Client: The target is a response regulator from Acidimicrobiia bacterium: MEAADQSLMNAAPLVLVIEDSPVVQHLLRATLTPMGVGLLFAGDGETGLELARAHVPEVITLDIGLPGINGWGVLAEVRSAPATAGIGVIVLTAHVQKSMEIAAVEGGADGFITKPFRPQDLRAEVGGLLDRRSVFAPIS

The starting nanobody, numbered sequentially along its chain, is: QVQLQESGGGLVQPGGSLRLSCAASGSISSLRSVGWYRQPPGKQREWVATIRRDGGTNYADSVKGRFAISRDNAKNTVYLQMNDLKPEDTAVYYCNALLGSRFSWGQGTQVTVSS

Folding the sequences together gives this model.
């Protein structure tokens, strides 16, 4: 069973969290861990892009309010490169304005969640993206 | 836990080549990804290259075209071929592997590019 257990862990979807707040990172870890996904964390956009390029996660949760390269720049970079363009991106923001949701969609985001969020809402968005991605994945 | 051991570092002149090896204690075909990071003197660790389970490879812009990552699953070893080395490539090079959410890191091997 050890080889099957390793294969199952290795087959688990990978979610990359790009979030500068350690408190919010902790909340996201607690929210997402029950889903059985692999989790990587980046505290800034530059590190987040590095991890996205290196590991090509199935889903990114992206806080727009990042220091340095802002979250919109991260979204643009992810979409501009063929290797990362297919990653599912959920934008997180403290702003509830409709213009922010429109900007996320026009920037190529697949989902949009306002903070504070209910854990079940975030899990539903992530789960929905993982389900859509797995439907089109080749059987290996 | 996968244990990783790097080898192949050394002193080389600018324009030279080195091949780094990363030997794993277990099967690398079950790892999500295996890759290389480096820490230049006085700087933070930075990503260099990754090979994923599906065989796909990605490189940092600074090494693209000069470095090539490859693997031999039968030997549980990942290689980094480094060509056209420059002084700015001087660093301790670390192998790492991702299984699930856990990274495993090697101890590092020194690469020095100096005339």
């Amino acid at each position: 069973m050890e080889a099957a257990d390793q294969s199952l862990m290795n087959a688990a979807p990978l979610v990359l969290v790009i979030e500068d707040s350690p408190v919010v990172q902790h909340l996201l870890r607690a929210t997402l861990t029950p889903m059985g996904v692999g989790l990587l964390f980046a505290g800034d956009g530059e590190t987040g892009l590095e991890l996205a390029r290196a590991h090509v996660p199935e889903v990114i949760t992206l806080d727009i309010g990042l220091p340095g390269i802002n979250g919109w720049g991260v979204l643009a970079e992810v979409r501009s490169a063929p290797a990362t363009a297919g990653i599912g991106v959920i934008v997180l923001t403290a702003h509830v304005q409709k213009s922010m949701e429109i900007a996320a969609v026009e920037g190529g985001a697949d989902g949009f969640i306002t903070k504070p969020f209910r854990p079940q809402d975030l899990r539903a968005e992530v789960g929905g993206l993982l389900d859509r991605r797995s439907v089109f994945a080749p059987i290996s | 836990q996968v244990q990783l051991q790097e080898s192949g570092g050394g002193l080389v002149q600018p324009g030279g080549s080195l091949r780094l090896s990363c030997a794993a204690s277990g099967s690398i075909s079950s790892l999500r990804s295996v890759g290389w990071y480096r820490q230049p003197p006085g700087k933070q660790r930075e990503w260099v290259a990754t090979i994923r389970r599906d065989g796909g490879t990605n490189y940092a812009d600074s090494v693209k075209g000069r470095f090539a990552i490859s693997r031999d699953n039968a030997k549980n070893t990942v290689y980094l071929q480094m060509n056209d080395l420059k002084p700015e490539d001087t660093a301790v090079y670390y192998c790492n592997a991702l299984l699930g959410s856990r990274f495993s890191w090697g101890q590092g091997t020194q690469v020095t590019v100096s005339s």

Consultant: All structures and binding changes here are computed predictions, not observations.

Client: Binder Ser101 hydrogen-bonds to the target's Leu39 backbone, and Phe103 packs against target Leu40 and His55. What is expected of Ser101→Asp with Phe103→Tyr, both in CDR3?

Consultant: Binding is likely much impaired. No reliable pose emerges. Added polarity may suit this partly hydrophobic patch poorly.

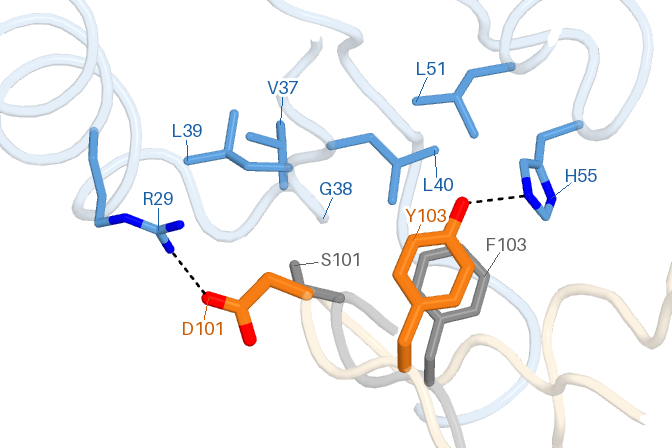
Ser101→Asp and Phe103→Tyr near target Leu39, Leu40 and His55, with old side chains gray, new ones orange and target residues blue. Throughout, dashed lines are the polar contacts of just the one model drawn; the discussion ignores those that don't recur across predictions.

Client: Binder Ser33, in CDR1, hydrogen-bonds to target His55, while Leu99, in CDR3, lies against target Asn10. Is binding lower or higher after Ser33→His with Leu99→Trp?

Consultant: Predicted to be far lower, with placement uncertain. Either larger ring could crowd the interface.

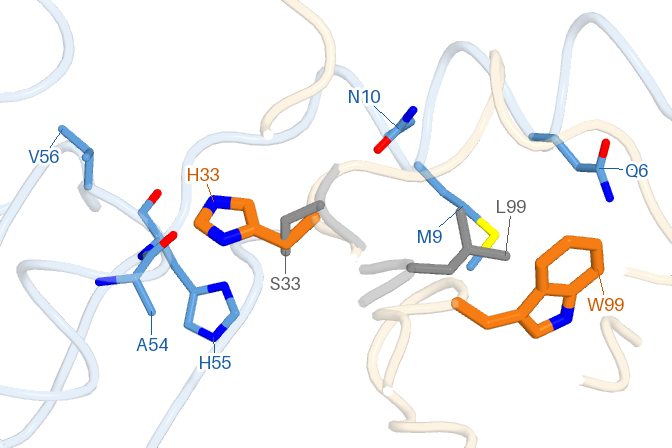
Ser33→His and Leu99→Trp, overlaid on the earlier pose, near target Asn10 and His55.

Client: In CDR3, Leu98 rests on target Leu40 and His55, while Arg102 makes no lasting contact. Does Leu98→Ala with Arg102→Ile push affinity up or down?

Consultant: Sharply down, in the prediction, and the binder has no clear position. Alanine may leave a hydrophobic gap, though neither replacement is isolated.

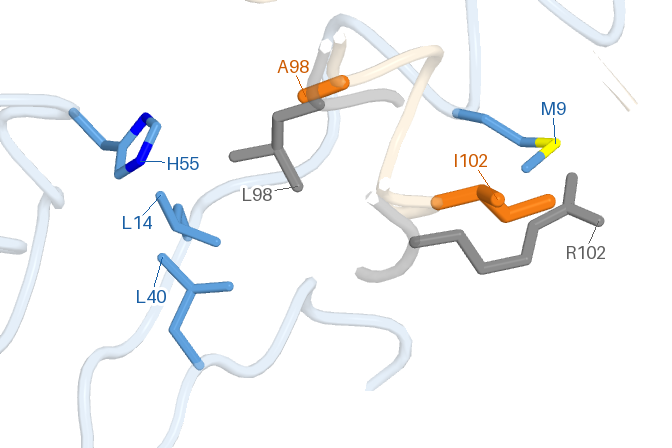
Leu98→Ala and Arg102→Ile, overlaid on the earlier pose, near target Leu40 and His55.

Client: Thr50, in CDR2, touches target Ala54, and Leu99 touches target Asn10. How would you class Thr50→Asn with Leu99→Lys: stronger, weaker or unchanged?

Consultant: A weaker predicted binder, without a dependable pose. Asparagine lacks threonine's methyl group, which may suit the alanine, but the lysine could also matter.

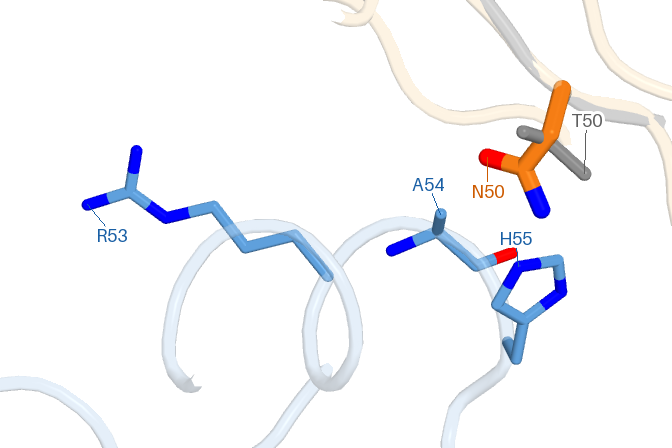
Thr50→Asn, overlaid on the earlier pose, near target Arg53, Ala54 and His55.

Client: In CDR2, Arg52 packs against target Val56, and the binder's Arg53 lies on target Asn10, hydrogen-bonding to its backbone. Is the variant with Arg52→Asn and Arg53→Gln stronger or weaker than the incumbent?

Consultant: Much weaker, as modelled, with no trustworthy placement. The shorter, neutral side chains may fall short of those contacts.

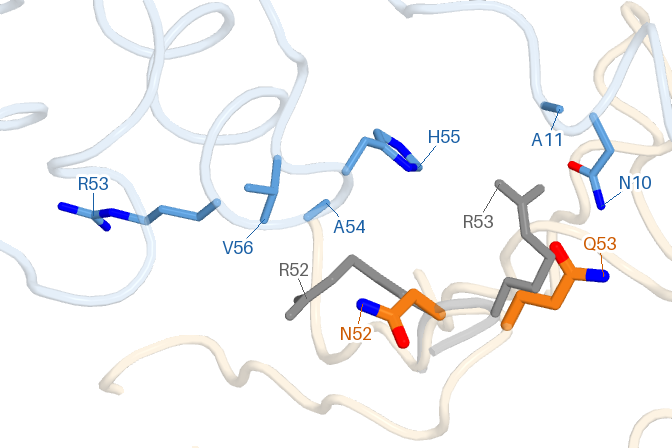
Arg52→Asn and Arg53→Gln, overlaid on the earlier pose, near target Asn10 and Val56.

Client: Arg32, in CDR1, packs against target Leu14, hydrogen-bonds to the target's Val56 backbone and forms a salt bridge with target Glu58. Does Arg32→Tyr weaken or strengthen association?

Consultant: It is predicted to weaken it greatly, leaving the pose unresolved. Tyrosine cannot supply the salt bridge, which probably helps anchor the binder.

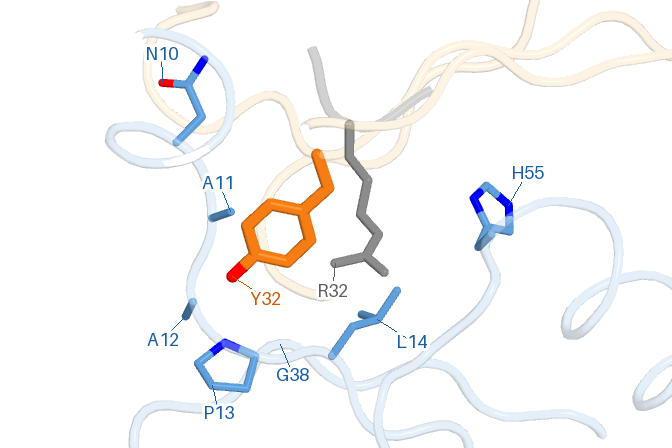
Arg32→Tyr near target Pro13, Leu14 and His55.

Client: Binder Arg53 meets target Asn10, and Phe103 covers target Leu40 and His55. What is the outlook for Arg53→Tyr with Phe103→Val?

Consultant: Binding is likely impaired, and the arrangement is uncertain. Tyrosine might miss the backbone hydrogen bond, or valine cover too little surface.

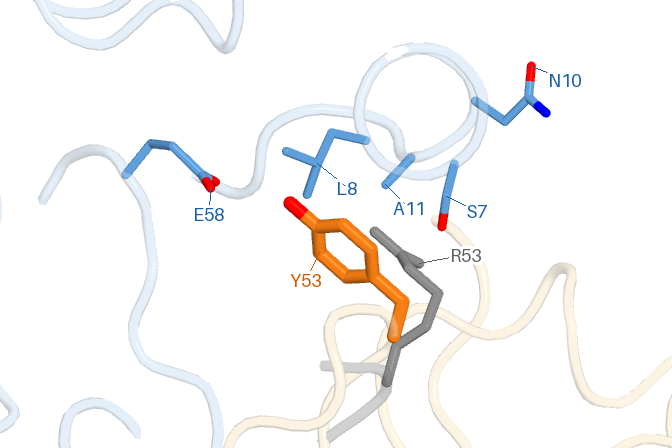
Arg53→Tyr near target Asn10, Ala11 and Glu58.

Client: Ser30, in CDR1, hydrogen-bonds through its backbone to target Asn10. Is binding lower or higher after Ser30→His?

Consultant: Higher, by prediction, so this variant becomes the incumbent. His30 packs against Asn10 in place of that hydrogen bond, and the ring's broader surface may explain the gain.

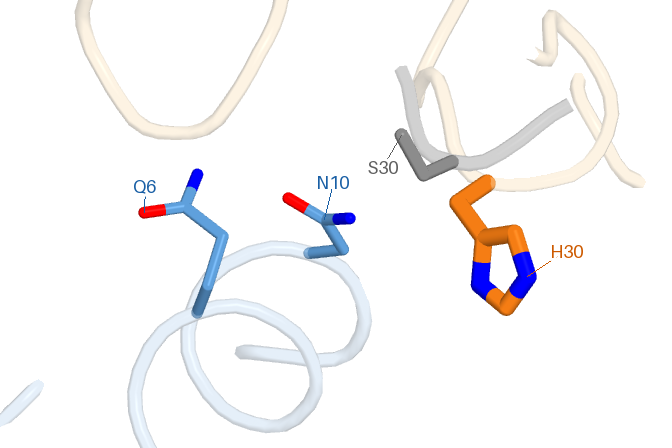
Ser30→His near target Gln6 and Asn10.

Client: In this incumbent, Arg32 touches target Leu14 and Glu58 and hydrogen-bonds to the backbone of target His55 and Val56. Which way does Arg32→Lys move affinity?

Consultant: Steeply down, as computed, with no settled pose. Charge alone seems insufficient: lysine lacks the flat guanidinium group that lets arginine bond to several partners at once.

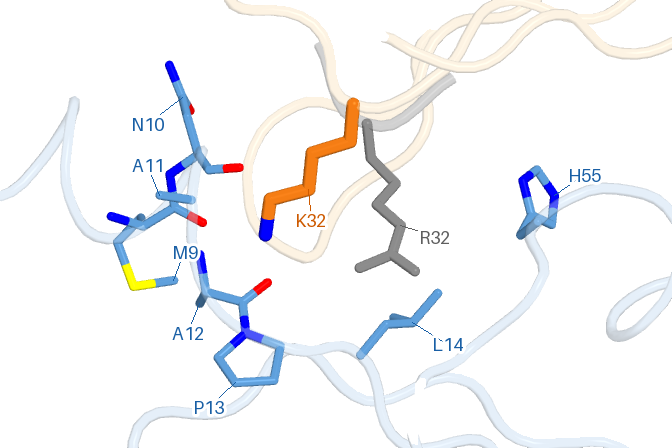
Arg32→Lys, overlaid on the earlier pose, near target Pro13, Leu14 and His55.

Client: From the same Arg32 contacts, where does Arg32→Gln fall: stronger, weaker or unchanged?

Consultant: A far weaker predicted binder, which cannot be placed reliably. Glutamine can donate hydrogen bonds, but presumably lacks the reach and charge needed for target Glu58.

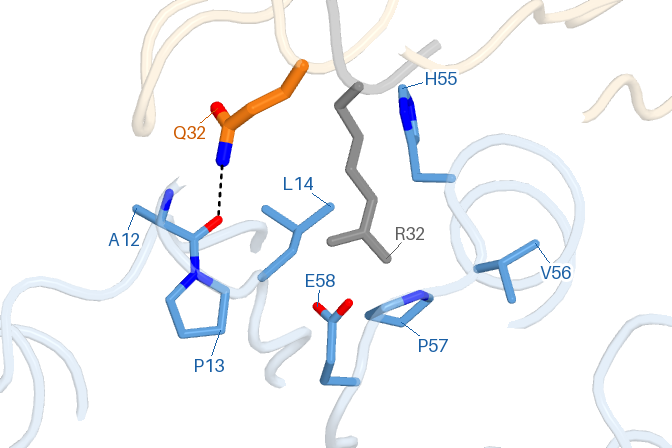
Arg32→Gln near target Leu14, Val56 and Glu58.

Client: Gly100, in CDR3, grazes target Met9, Leu14 and Gly38. Is the Gly100→Ser variant stronger or weaker than the incumbent?

Consultant: Weaker, in the model. Serine only brushes Leu14 and Gly38. Binder His30 and Leu99 lose their packing on target Asn10, and Ser101 trades its hydrogen bond to target Leu39 for packing. The loop apparently shifts for little return.

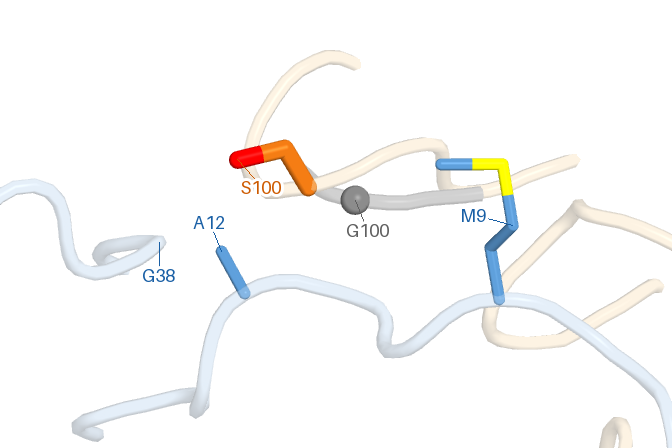
Gly100→Ser near target Met9, Ala12 and Gly38.

Client: Starting from that same lightly touching glycine, does Gly100→Thr weaken or strengthen association?

Consultant: It is expected to weaken it. Threonine skims target Met9, Ala12 and Gly38, while the same Asn10 packing and Leu39 hydrogen bond disappear. A small polar side chain seems to disturb its neighbours without burying much surface.

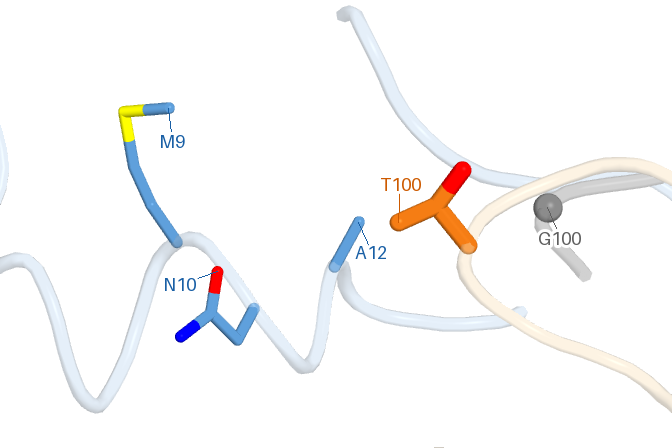
Gly100→Thr near target Met9, Asn10 and Ala12.

Client: Val34, in CDR1, has no steady target contact, and Leu99 leans on target Asn10. What is expected of Val34→Ile with Leu99→Glu?

Consultant: Binding is likely improved, and both replacements carry forward. Ile34 also stays clear of the target, Glu99 lightly touches target Gln6 and Asn10, and His30 loses its Asn10 packing. These contacts do not explain the gain.

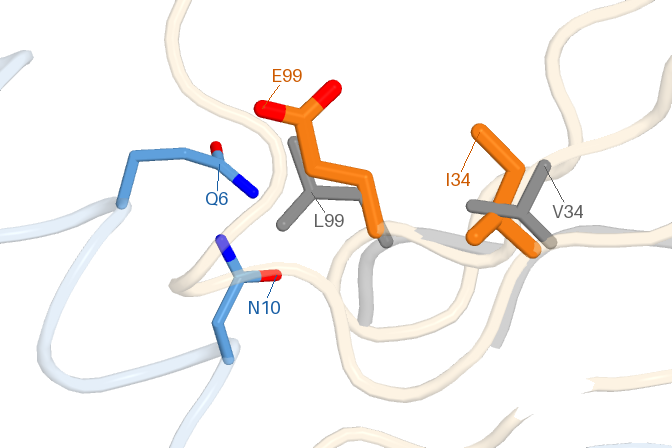
Val34→Ile and Leu99→Glu near target Gln6 and Asn10.

Client: Binder Leu98 sits against target Leu40 and His55. Is binding lower or higher after Leu98→Met?

Consultant: The prediction is much lower. Methionine keeps Leu40 and reaches target Leu14, but loses His55. Leucine's branched shape appears to matter beyond its hydrophobicity.

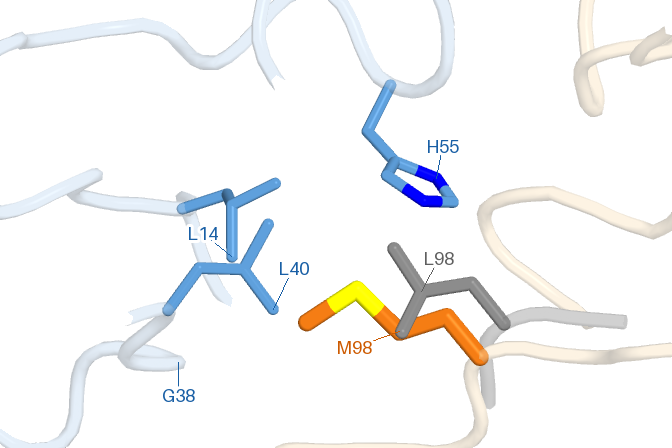
Leu98→Met near target Leu14, Leu40 and His55.

Client: Binder Arg32 engages target Leu14, Val56 and Glu58, and Arg52 also rests on Val56. Does Arg32→Trp with Arg52→Tyr push affinity up or down?

Consultant: Far down, as modelled, with no credible pose. Losing Arg32 could be enough, given its other variants, so this says little about Tyr52.

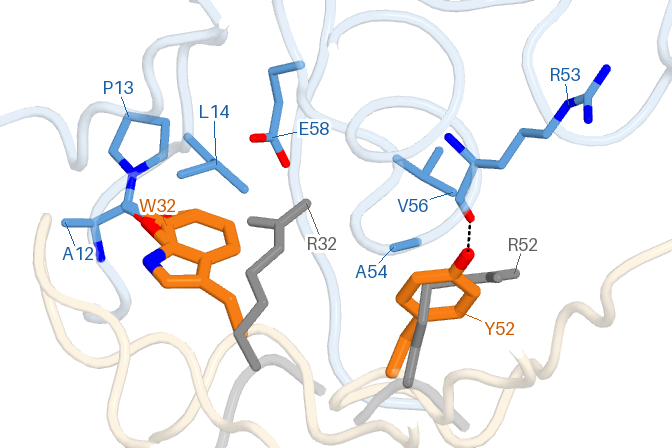
Arg32→Trp and Arg52→Tyr near target Leu14, Val56 and Glu58.

Client: In the incumbent, Gly100 hydrogen-bonds through its backbone to target Asn10, and Arg102 has no lasting contact. How would you class Gly100→Phe with Arg102→Glu: stronger, weaker or unchanged?

Consultant: A stronger predicted binder, and both replacements are kept. Phe100 gives up that hydrogen bond but packs against target Met9, Ala12, Val37 and Gly38, while Glu102 makes no steady contact. The ring plausibly covers a nonpolar patch that serine and threonine could not, though the glutamate may contribute too.

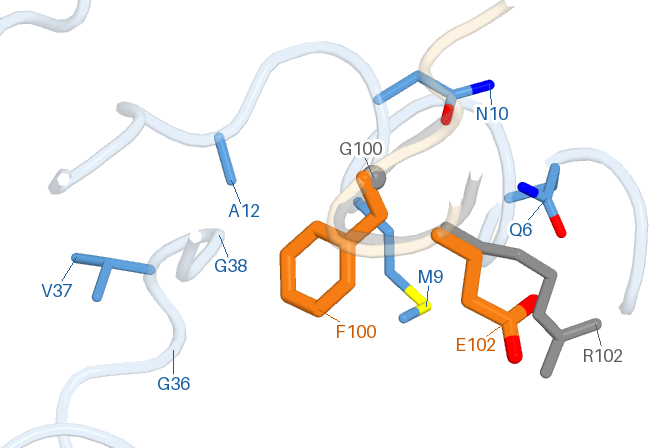
Gly100→Phe and Arg102→Glu near target Met9, Ala12, Val37 and Gly38.

Client: Which design is best overall?

Consultant: The one carrying Ser30→His, Val34→Ile, Leu99→Glu, Gly100→Phe and Arg102→Glu. It has a confidently modelled interface and is predicted to bind far better than the start: QVQLQESGGGLVQPGGSLRLSCAASGSISHLRSIGWYRQPPGKQREWVATIRRDGGTNYADSVKGRFAISRDNAKNTVYLQMNDLKPEDTAVYYCNALEFSEFSWGQGTQVTVSS

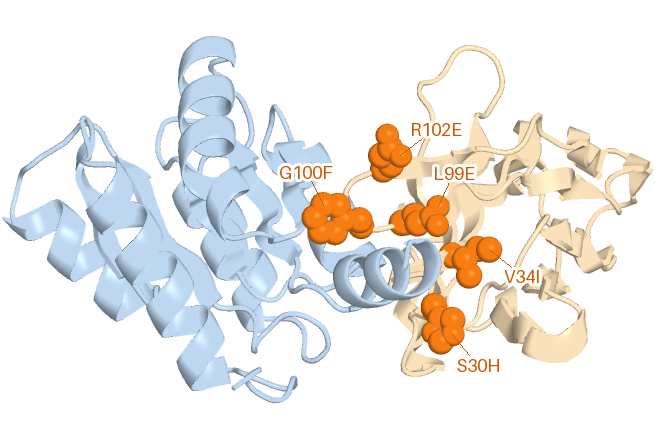
The whole final complex, with the target pale blue, the binder pale orange and side chains that differ from the start as orange spheres.

Client: What does this target want from a binder?

Consultant: The predictions favor arginine at binder position 32, linking target Leu14, Val56 and Glu58, and branched leucine at 98, against target Leu40 and His55. Single replacements support both. They also favor an aromatic ring at 100 over the target's Met9 and Val37, although that arrives paired with Glu102. His30 helps when introduced, but its contact does not persist. Glu99 ends up hydrogen-bonded to target Gln6.

Other binder contacts seem worth keeping, though none is tested alone. Small polar Ser33 and Ser101 hydrogen-bond to target His55 and the Leu39 backbone, respectively, and aromatic Phe103 covers target Leu40 and His55. Framework Trp47 and CDR2's Thr50, Arg52 and Asn58 hold the target's Glu50 to Val56 stretch, while binder Arg53 bonds to the target's Asn10 backbone.

The predictions argue against replacing Arg32, even with lysine, against methionine at 98, and against small polar side chains at 100.